A protein surface that combines exposed strand edges with aromatic and aliphatic side chains poses a double problem: a binder must satisfy backbone hydrogen bonds while fitting the nonpolar groups around them. The target here was such a case, a glutaredoxin domain-containing protein from Strongyloidea, and its partner was a 91-residue minibinder. All structures and binding outcomes below came from computational prediction, not from measurement.

Target sequence: MEHERVAEEAKRLAEEAAKQRLKELEERERKKNVLEATLLTYDVNMHKKKASENRSPAEIIDEYIASKPIVVFSKTWCPFCKKAKAALATFRLNQRHFEYVELDERTDLPGDKIQDEFEKRYGSRSVPKVIFAFSFYEKKVA

Starting binder sequence: QIYIVFDEENYIEAFKNFVDAAKELIKSSDSEVDEEFIENIIFALEIIKAFVEEMLKNDEDEEEAAELKEIIKEIEETIEELERILEERRR

Here is the predicted structure of the unmutated complex.
């Protein structure tokens, strides 16, 4: 009976910790959204000049590739893109592992120029471009 | 750093090249490659296998389908060898 009570209390504490962790994640997301909205307002006022100096297509691609191990540049209507998404959906990936960039929906990105950069880098401007970026040489040396 | 980039026009070649690179890694040196890297290779191979399986579902070209099935077989063999290496290091 005593070890059953300890086990039940440990389970309840773990459940409370999980609930508390969820609350903390939600509060962090709310704070990030408020900060994002504030920065967006600031960016509109301070960076309208930079709209004419937008990041190059190469810089945009490199920033996405550096951000997550798996990046998919796609279009929402593309049949091969849908097959690629279906294959990824069989895995239990969270958003820190992958990101989809829907070039037909992202009006803030220069989709055609990004595809021109694909041609330069990869020999084809077509989508999807599914990019796995893993580092193993640095770990081997270390 | 490993980059695998593919699209509808080149995915077969990209997957073959990646599988070949993984096989060469197995042959050349396994004592200096850490477990996390091997696990990342297995993870990438499993995702590539899922892509090929998805492409096969409605593939009516018999020659292409045979090529895709061979890629799956090579992927499975490579994963098995990498898993054996991981098991040996964990003893």
């Amino acid at each position: 009976m005593e070890h059953e009570r300890v086990a039940e209390e440990a389970k309840r504490l773990a459940e409370e910790a999980a609930k508390q962790r969820l609350k903390e994640l939600e509060e962090r997301e709310r704070k990030k959204n408020v900060l994002e909205a504030t920065l967006l307002t600031y960016d509109v006022n301070m960076h309208k000049k930079k709209a004419s100096e937008n990041r190059s297509p190469a810089e945009i691609i490199d920033e996405y590739i550096a951000s997550k191990p798996i990046v998919v540049f796609s279009k929402t209507w593309c049949p091969f893109c849908k097959k690629a998404k279906a294959a990824l959906a069989t895995f239990r990936l969270n958003q820190r592992h992958f990101e989809y960039v829907e070039l037909d929906e992202r009006t803030d990105l220069p989709g055609d120029k990004i595809q021109d950069e694909f041609e330069k880098r990869y020999g084809s401007r077509s989508v999807p471009k599914v990019i796995f970026a893993f580092s193993f040489y640095e770990k081997k040396v270390a | 750093q490993i980059y695998i980039v593919f699209d509808e026009e080149n995915y077969i070649e990209a997957f073959k090249n990646f599988v070949d690179a993984a096989k060469e890694l197995i042959k050349s040196s396994d004592s200096e490659v850490d477990e996390e890297f091997i696990e990342n290779i297995i993870f990438a191979l499993e995702i590539i296998k899922a892509f090929v399986e998805e492409m096969l579902k409605n593939d009516e070209d018999e020659e292409e389908a045979a090529e895709l099935k061979e890629i799956i077989k090579e992927i499975e063999e490579t994963i098995e060898e990498l898993e054996r290496i991981l098991e040996e290091r964990r003893r």

Initially, the binder's N-terminal loop ran along the target's strand, with binder Ile2, Ile4 and Phe6 forming backbone hydrogen bonds to target Phe134, Phe132 and Val130, respectively. The binder's second helix covered a patch stretching from target Phe80 to Leu93. Each variant was made from the best design so far and compared with it, and all mutations were in the binder.

Ile47Val/Ala50Glu was predicted to impair binding and was not kept. In the second helix, the smaller Val47 still touched target Leu88, Phe91 and Phe132, while Glu50 added target Ala87 to its contact with Phe91. A charge beside these nonpolar residues may have been costly, as may the lost backbone bond between binder Phe6 and target Val130.

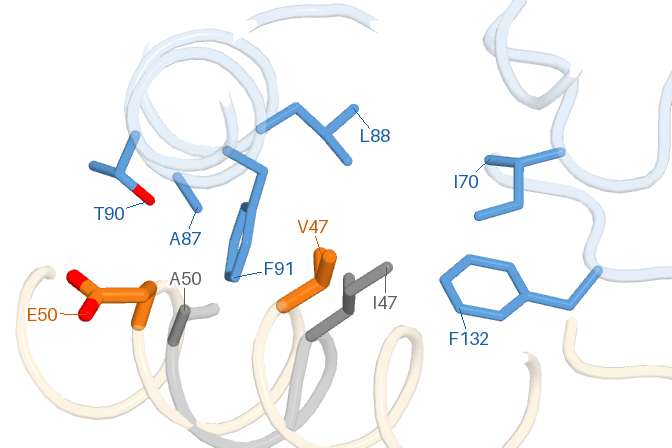
Ile47Val/Ala50Glu near target Leu88, Phe91 and Phe132, with old side chains in gray, new ones in orange and target residues in blue. In every panel, a dashed line is a polar contact in that particular model; some don't hold up in repeat predictions, and the text doesn't count them.

Ile4Phe came out ahead in the prediction and became the best design so far. This loop residue kept both its backbone bond and its packing with target Phe132, now offering one aromatic ring to another. The pose shifted, bringing binder Tyr3 against target Ile131 and binder Phe6 against target Phe132, which suggested a closer fit along the strand.

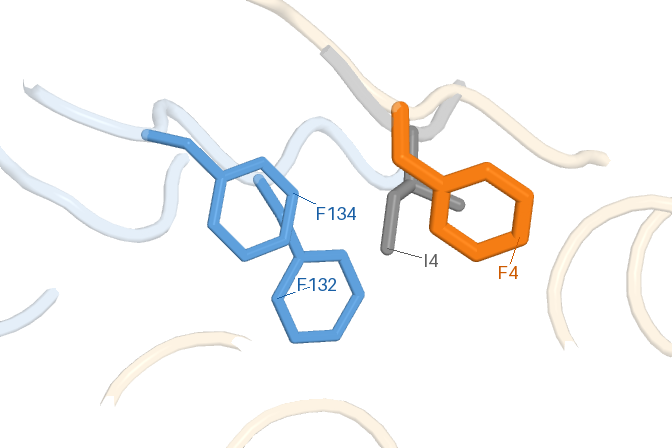
Ile4Phe beside target Phe132 and Phe134.

Val5Met/Glu32Phe left the prediction essentially unchanged and was set aside. Met5 retained valine's contacts with target Tyr122 and Ile131 and extended to Lys129. In another loop, Phe32 only grazed target Glu138 and Lys139, where glutamate had made no steady contact.

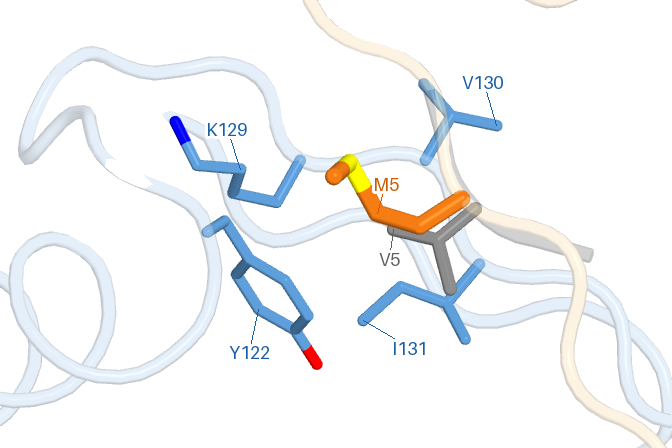
Val5Met near target Tyr122, Lys129 and Ile131, with the old binder superimposed on the new pose.

Tyr3Arg was computed to be unfavorable and was discarded. Tyrosine had rested on target Ile65, Ile131 and Ala133, whereas arginine formed a salt bridge with target Asp62 and approached the like charge of target Arg121. The ion pair apparently could not replace an aromatic ring on this nonpolar patch.

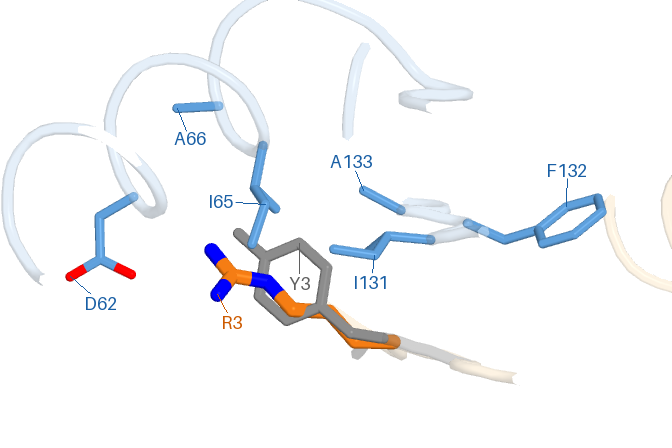
Tyr3Arg near target Asp62, Ile65, Ile131 and Ala133.

Ile2Gln was computed to be neutral and was not adopted. The backbone bond to target Phe134 survived a shift in pose, and glutamine also lay against target Phe136. This position seemed not to require a hydrophobic side chain.

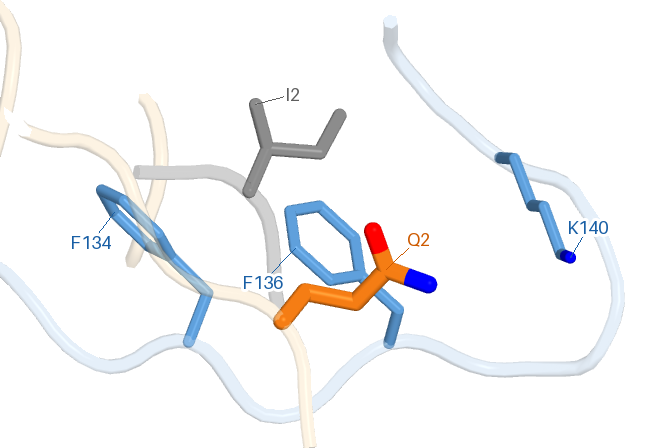
Ile2Gln beside target Phe134 and Phe136.

Tyr3Arg/Glu46Lys was inferior by the score and was dropped. This time Arg3 stayed on target Ile65 and Ala133 but lost Ile131, while Lys46, in the second helix, touched target Phe91 as glutamate had. Since Tyr3Arg alone had been unfavorable, the charge reversal could not be blamed separately.

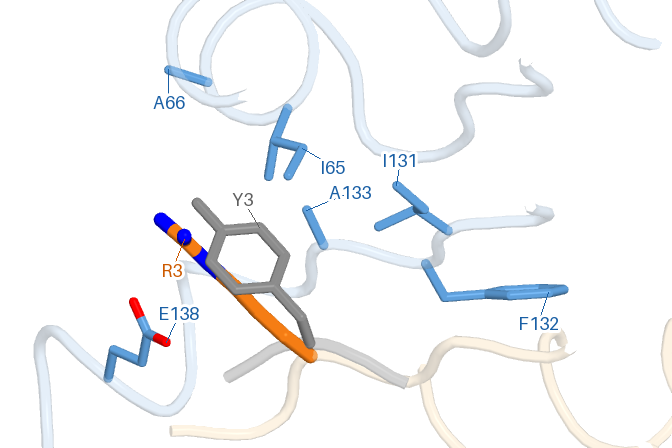
Tyr3Arg near target Ile65, Ile131 and Ala133.

Glu8His/Ile71Thr was expected to hurt binding and was not retained. His8 preserved the loop's contact with target Phe80, and position 71, in the third helix, had no steady target contact before or after. Any effect may have been indirect, as binder Phe6 left target Phe132 and binder Tyr11 left target Phe80.

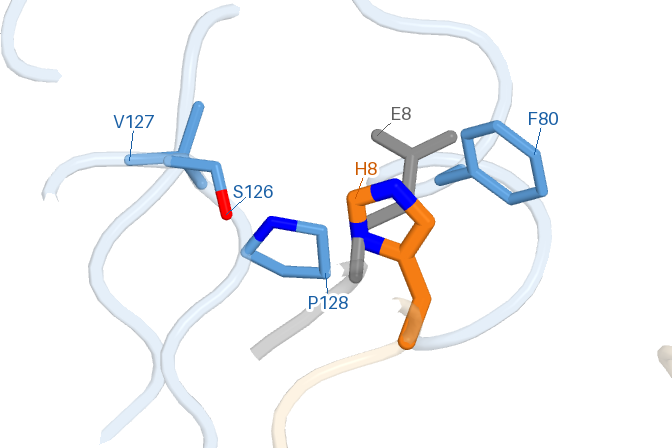
Glu8His near target Phe80 and Pro128, with the old binder superimposed on the new pose.

With Glu8Val/Ile41Val, the design came out behind in the prediction, so neither mutation was kept. Val8 reached target Pro128 as well as Phe80, and Val41, in the second helix, stayed on target Phe134. However, binder Tyr11 and Met55 both lost target Phe80, and binder Phe6 lost target Phe132. These losses may have outweighed new hydrogen bonds from binder Asp7 to target Ser124 and Ser126.

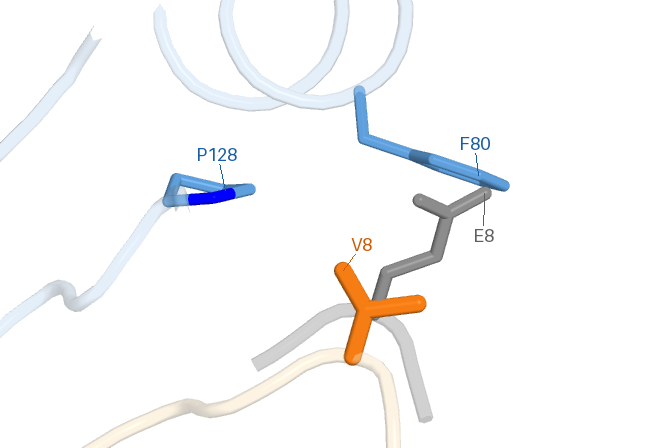
Glu8Val beside target Phe80 and Pro128.

Phe6Ile/Met55Phe was predicted to impair binding severely and was discarded. Ile6 held the backbone bond to target Val130 and still touched Phe132, but no longer packed against Val130, and the pose shifted. In the second helix, Phe55 met target Phe80 and Lys83 just as methionine had. Loss of the ring at position 6 was a plausible cause, although it was not tested alone.

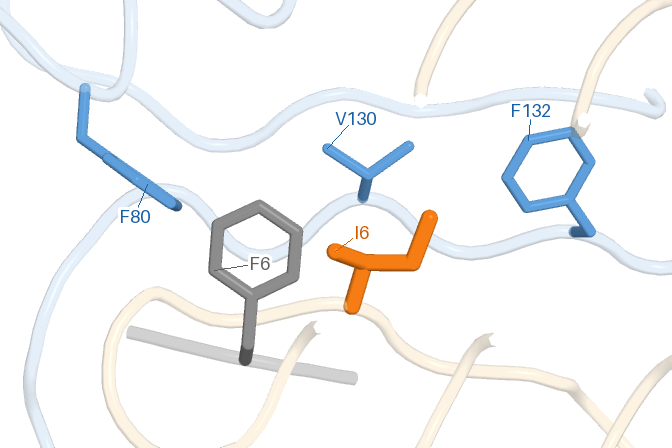
Phe6Ile near target Phe80, Val130 and Phe132.

Ile2Asp/Val5Trp was computed to be favorable, and both mutations were carried forward. Trp5 spanned target Tyr122, Ile131 and, unlike valine, Lys129. Methionine had reached the same residues without benefit, so any advantage probably lay in the broad indole surface. Asp2 gave up the backbone bond to target Phe134 and sat lightly against Ser135. In the shifted pose, binder Tyr3 exchanged target Ile131 for Phe134, and binder Phe18 and Ile41 gained target Phe136.

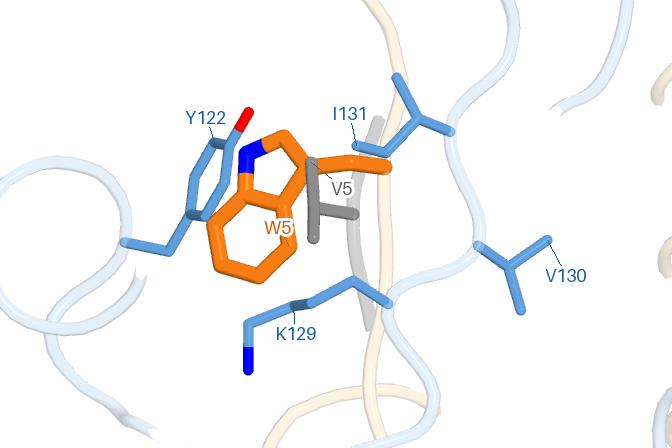
Val5Trp near target Tyr122, Lys129 and Ile131.

Glu54Gln/Met55Phe was predicted to improve binding and became the best design so far. The uncharged Gln54 added target Ala87 to glutamate's contacts with Lys83 and Ala86, while Phe55 placed a ring against methionine's former partners, target Phe80 and Lys83. Binder Ile47 also gained target Ile70, and binder Phe51 gained target Leu88, suggesting a better seated helix. Neither mutation could be credited alone, but the result pointed further toward Phe6Ile as the liability in the earlier pair.

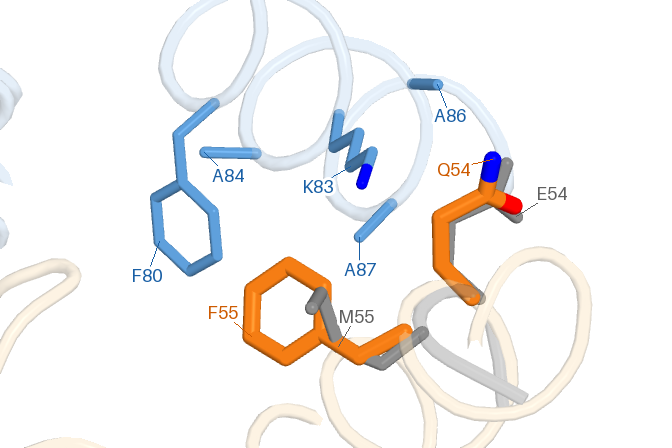
Glu54Gln/Met55Phe near target Phe80, Lys83, Ala86 and Ala87, with the old binder superimposed on the new pose.

Asp34Ile was far inferior by the score and was not kept. Aspartate had made no steady target contact, and isoleucine merely brushed target Val141. Binder Phe37 and Asn40 lost target Phe134, although binder Ala44 gained it. The contacts hardly explained so large an effect; the aspartate may have stabilized the start of the second helix.

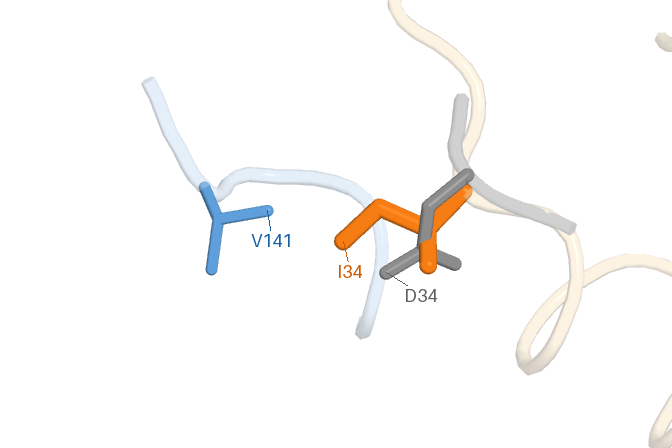
Asp34Ile near target Val141.

Tyr3Arg/Trp5Val fell far behind in the prediction and was dropped. Arg3 touched target Ile65, Ile131 and Ala133 but lost tyrosine's contact with Phe134, and Val5 no longer reached target Lys129. The setback exceeded that of Tyr3Arg alone, consistent with a contribution from Trp5, though the parent designs differed.

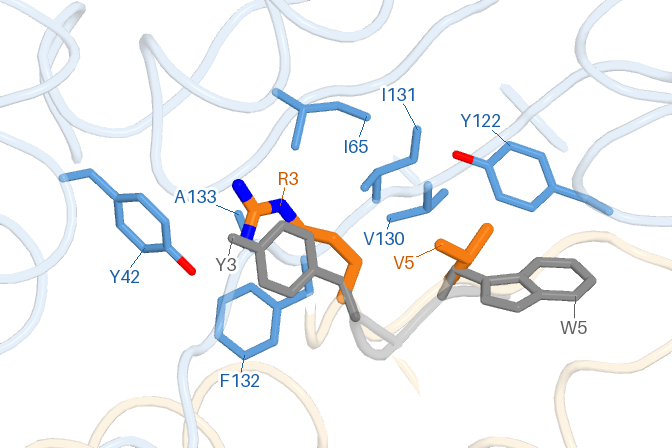
Tyr3Arg/Trp5Val near target Ile65, Tyr122, Ile131 and Ala133.

Asp2Gln/Glu8His was expected to hurt and was set aside. Gln2 kept a backbone hydrogen bond that Asp2 by then made to target Ser135, and His8 stayed on target Phe80. Elsewhere, target Phe134 lost a backbone bond to binder Phe4 and its packing with binder Phe18 and Phe37. Glutamine at position 2 had earlier been neutral relative to isoleucine, which cast some suspicion on His8.

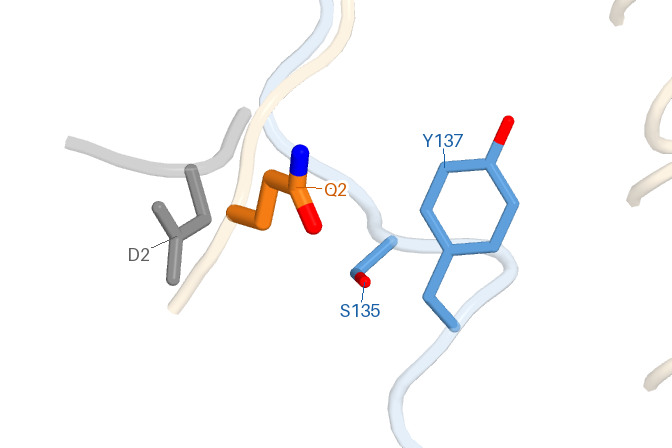
Asp2Gln near target Ser135 and Tyr137.

Val33Ala/Glu46Lys was computed to be strongly unfavorable and was not adopted. The short Ala33 lost valine's contact with target Lys139, while Lys46 lay against target Phe91, which glutamate had only grazed. The pose shifted, and the backbone bonds from binder Asp2 and Phe4 to target Ser135 and Phe134 disappeared. Val33 may have anchored this end of the interface, but its role was not isolated.

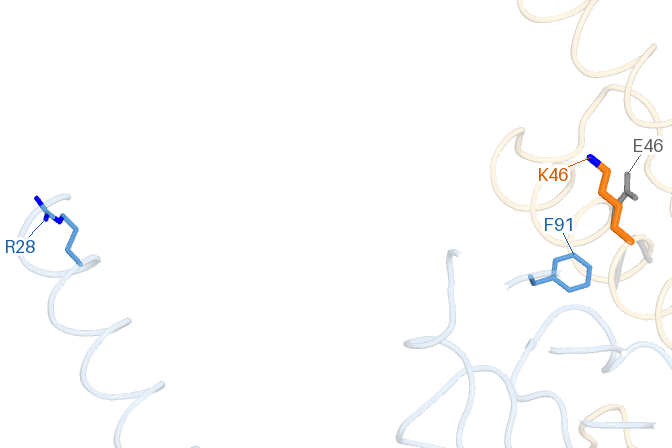
Glu46Lys near target Arg28 and Phe91.

Phe43Leu/Asn58Asp was predicted to weaken binding and was discarded. In the second helix, Leu43 traded target Leu93 for Leu35, Thr38 and Leu39, and Asp58, like asparagine, only skimmed target Lys83. Target Phe134 lost its contacts with binder Phe4, Phe37 and Ile41, perhaps because the helix sat differently without the ring.

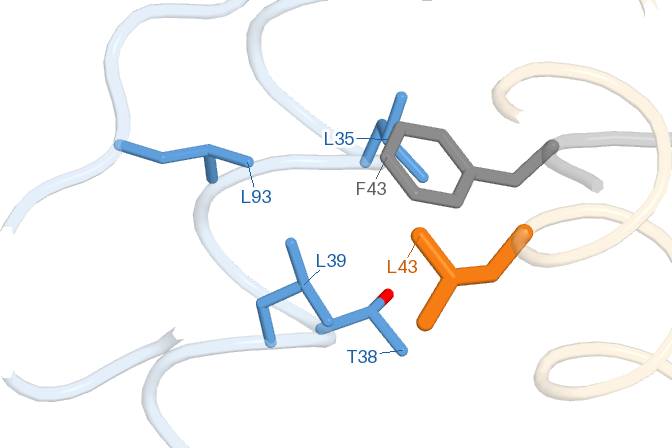
Phe43Leu near target Leu35, Thr38, Leu39 and Leu93.

The best design overall was the Glu54Gln/Met55Phe variant, which also carried Ile2Asp, Ile4Phe and Val5Trp. It came out far ahead of the starting binder in the prediction, with a confidently modelled interface.

Final binder sequence: QDYFWFDEENYIEAFKNFVDAAKELIKSSDSEVDEEFIENIIFALEIIKAFVEQFLKNDEDEEEAAELKEIIKEIEETIEELERILEERRR

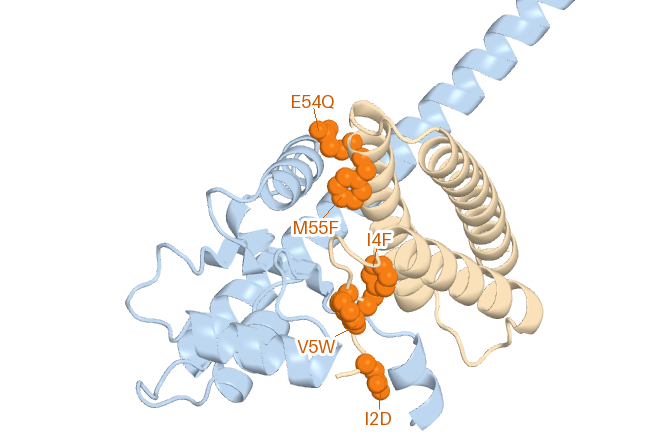
The final complex, with the target in pale blue, the binder in pale orange and side chains that differ from the start as orange spheres.

The predictions favored a binder that paired its backbone with target Val130, Phe132 and Phe134 and lined that segment with aromatic residues: Tyr3 over target Ile65 and Ala133, Phe4 and Phe6 against target Phe132, and Trp5 across target Tyr122, Lys129 and Ile131. Position 2 tolerated polar side chains, and binder Asp7 formed a salt bridge with target Lys129. In the second helix, the preferred design used hydrophobic Phe37 and Ile41 on target Phe134 and Phe136, Phe43, Ile47 and Phe51 over the patch around target Leu88, Phe91 and Leu93, and neutral Gln54 with aromatic Phe55 beside target Lys83.

The clearest changes to avoid were arginine at binder position 3 and isoleucine in place of Asp34. On the weaker evidence of paired mutations, the predictions also disfavored smaller side chains at binder positions 5, 6, 33, 41, 43 and 47, replacement of Glu8, lysine at 46 and glutamate at 50.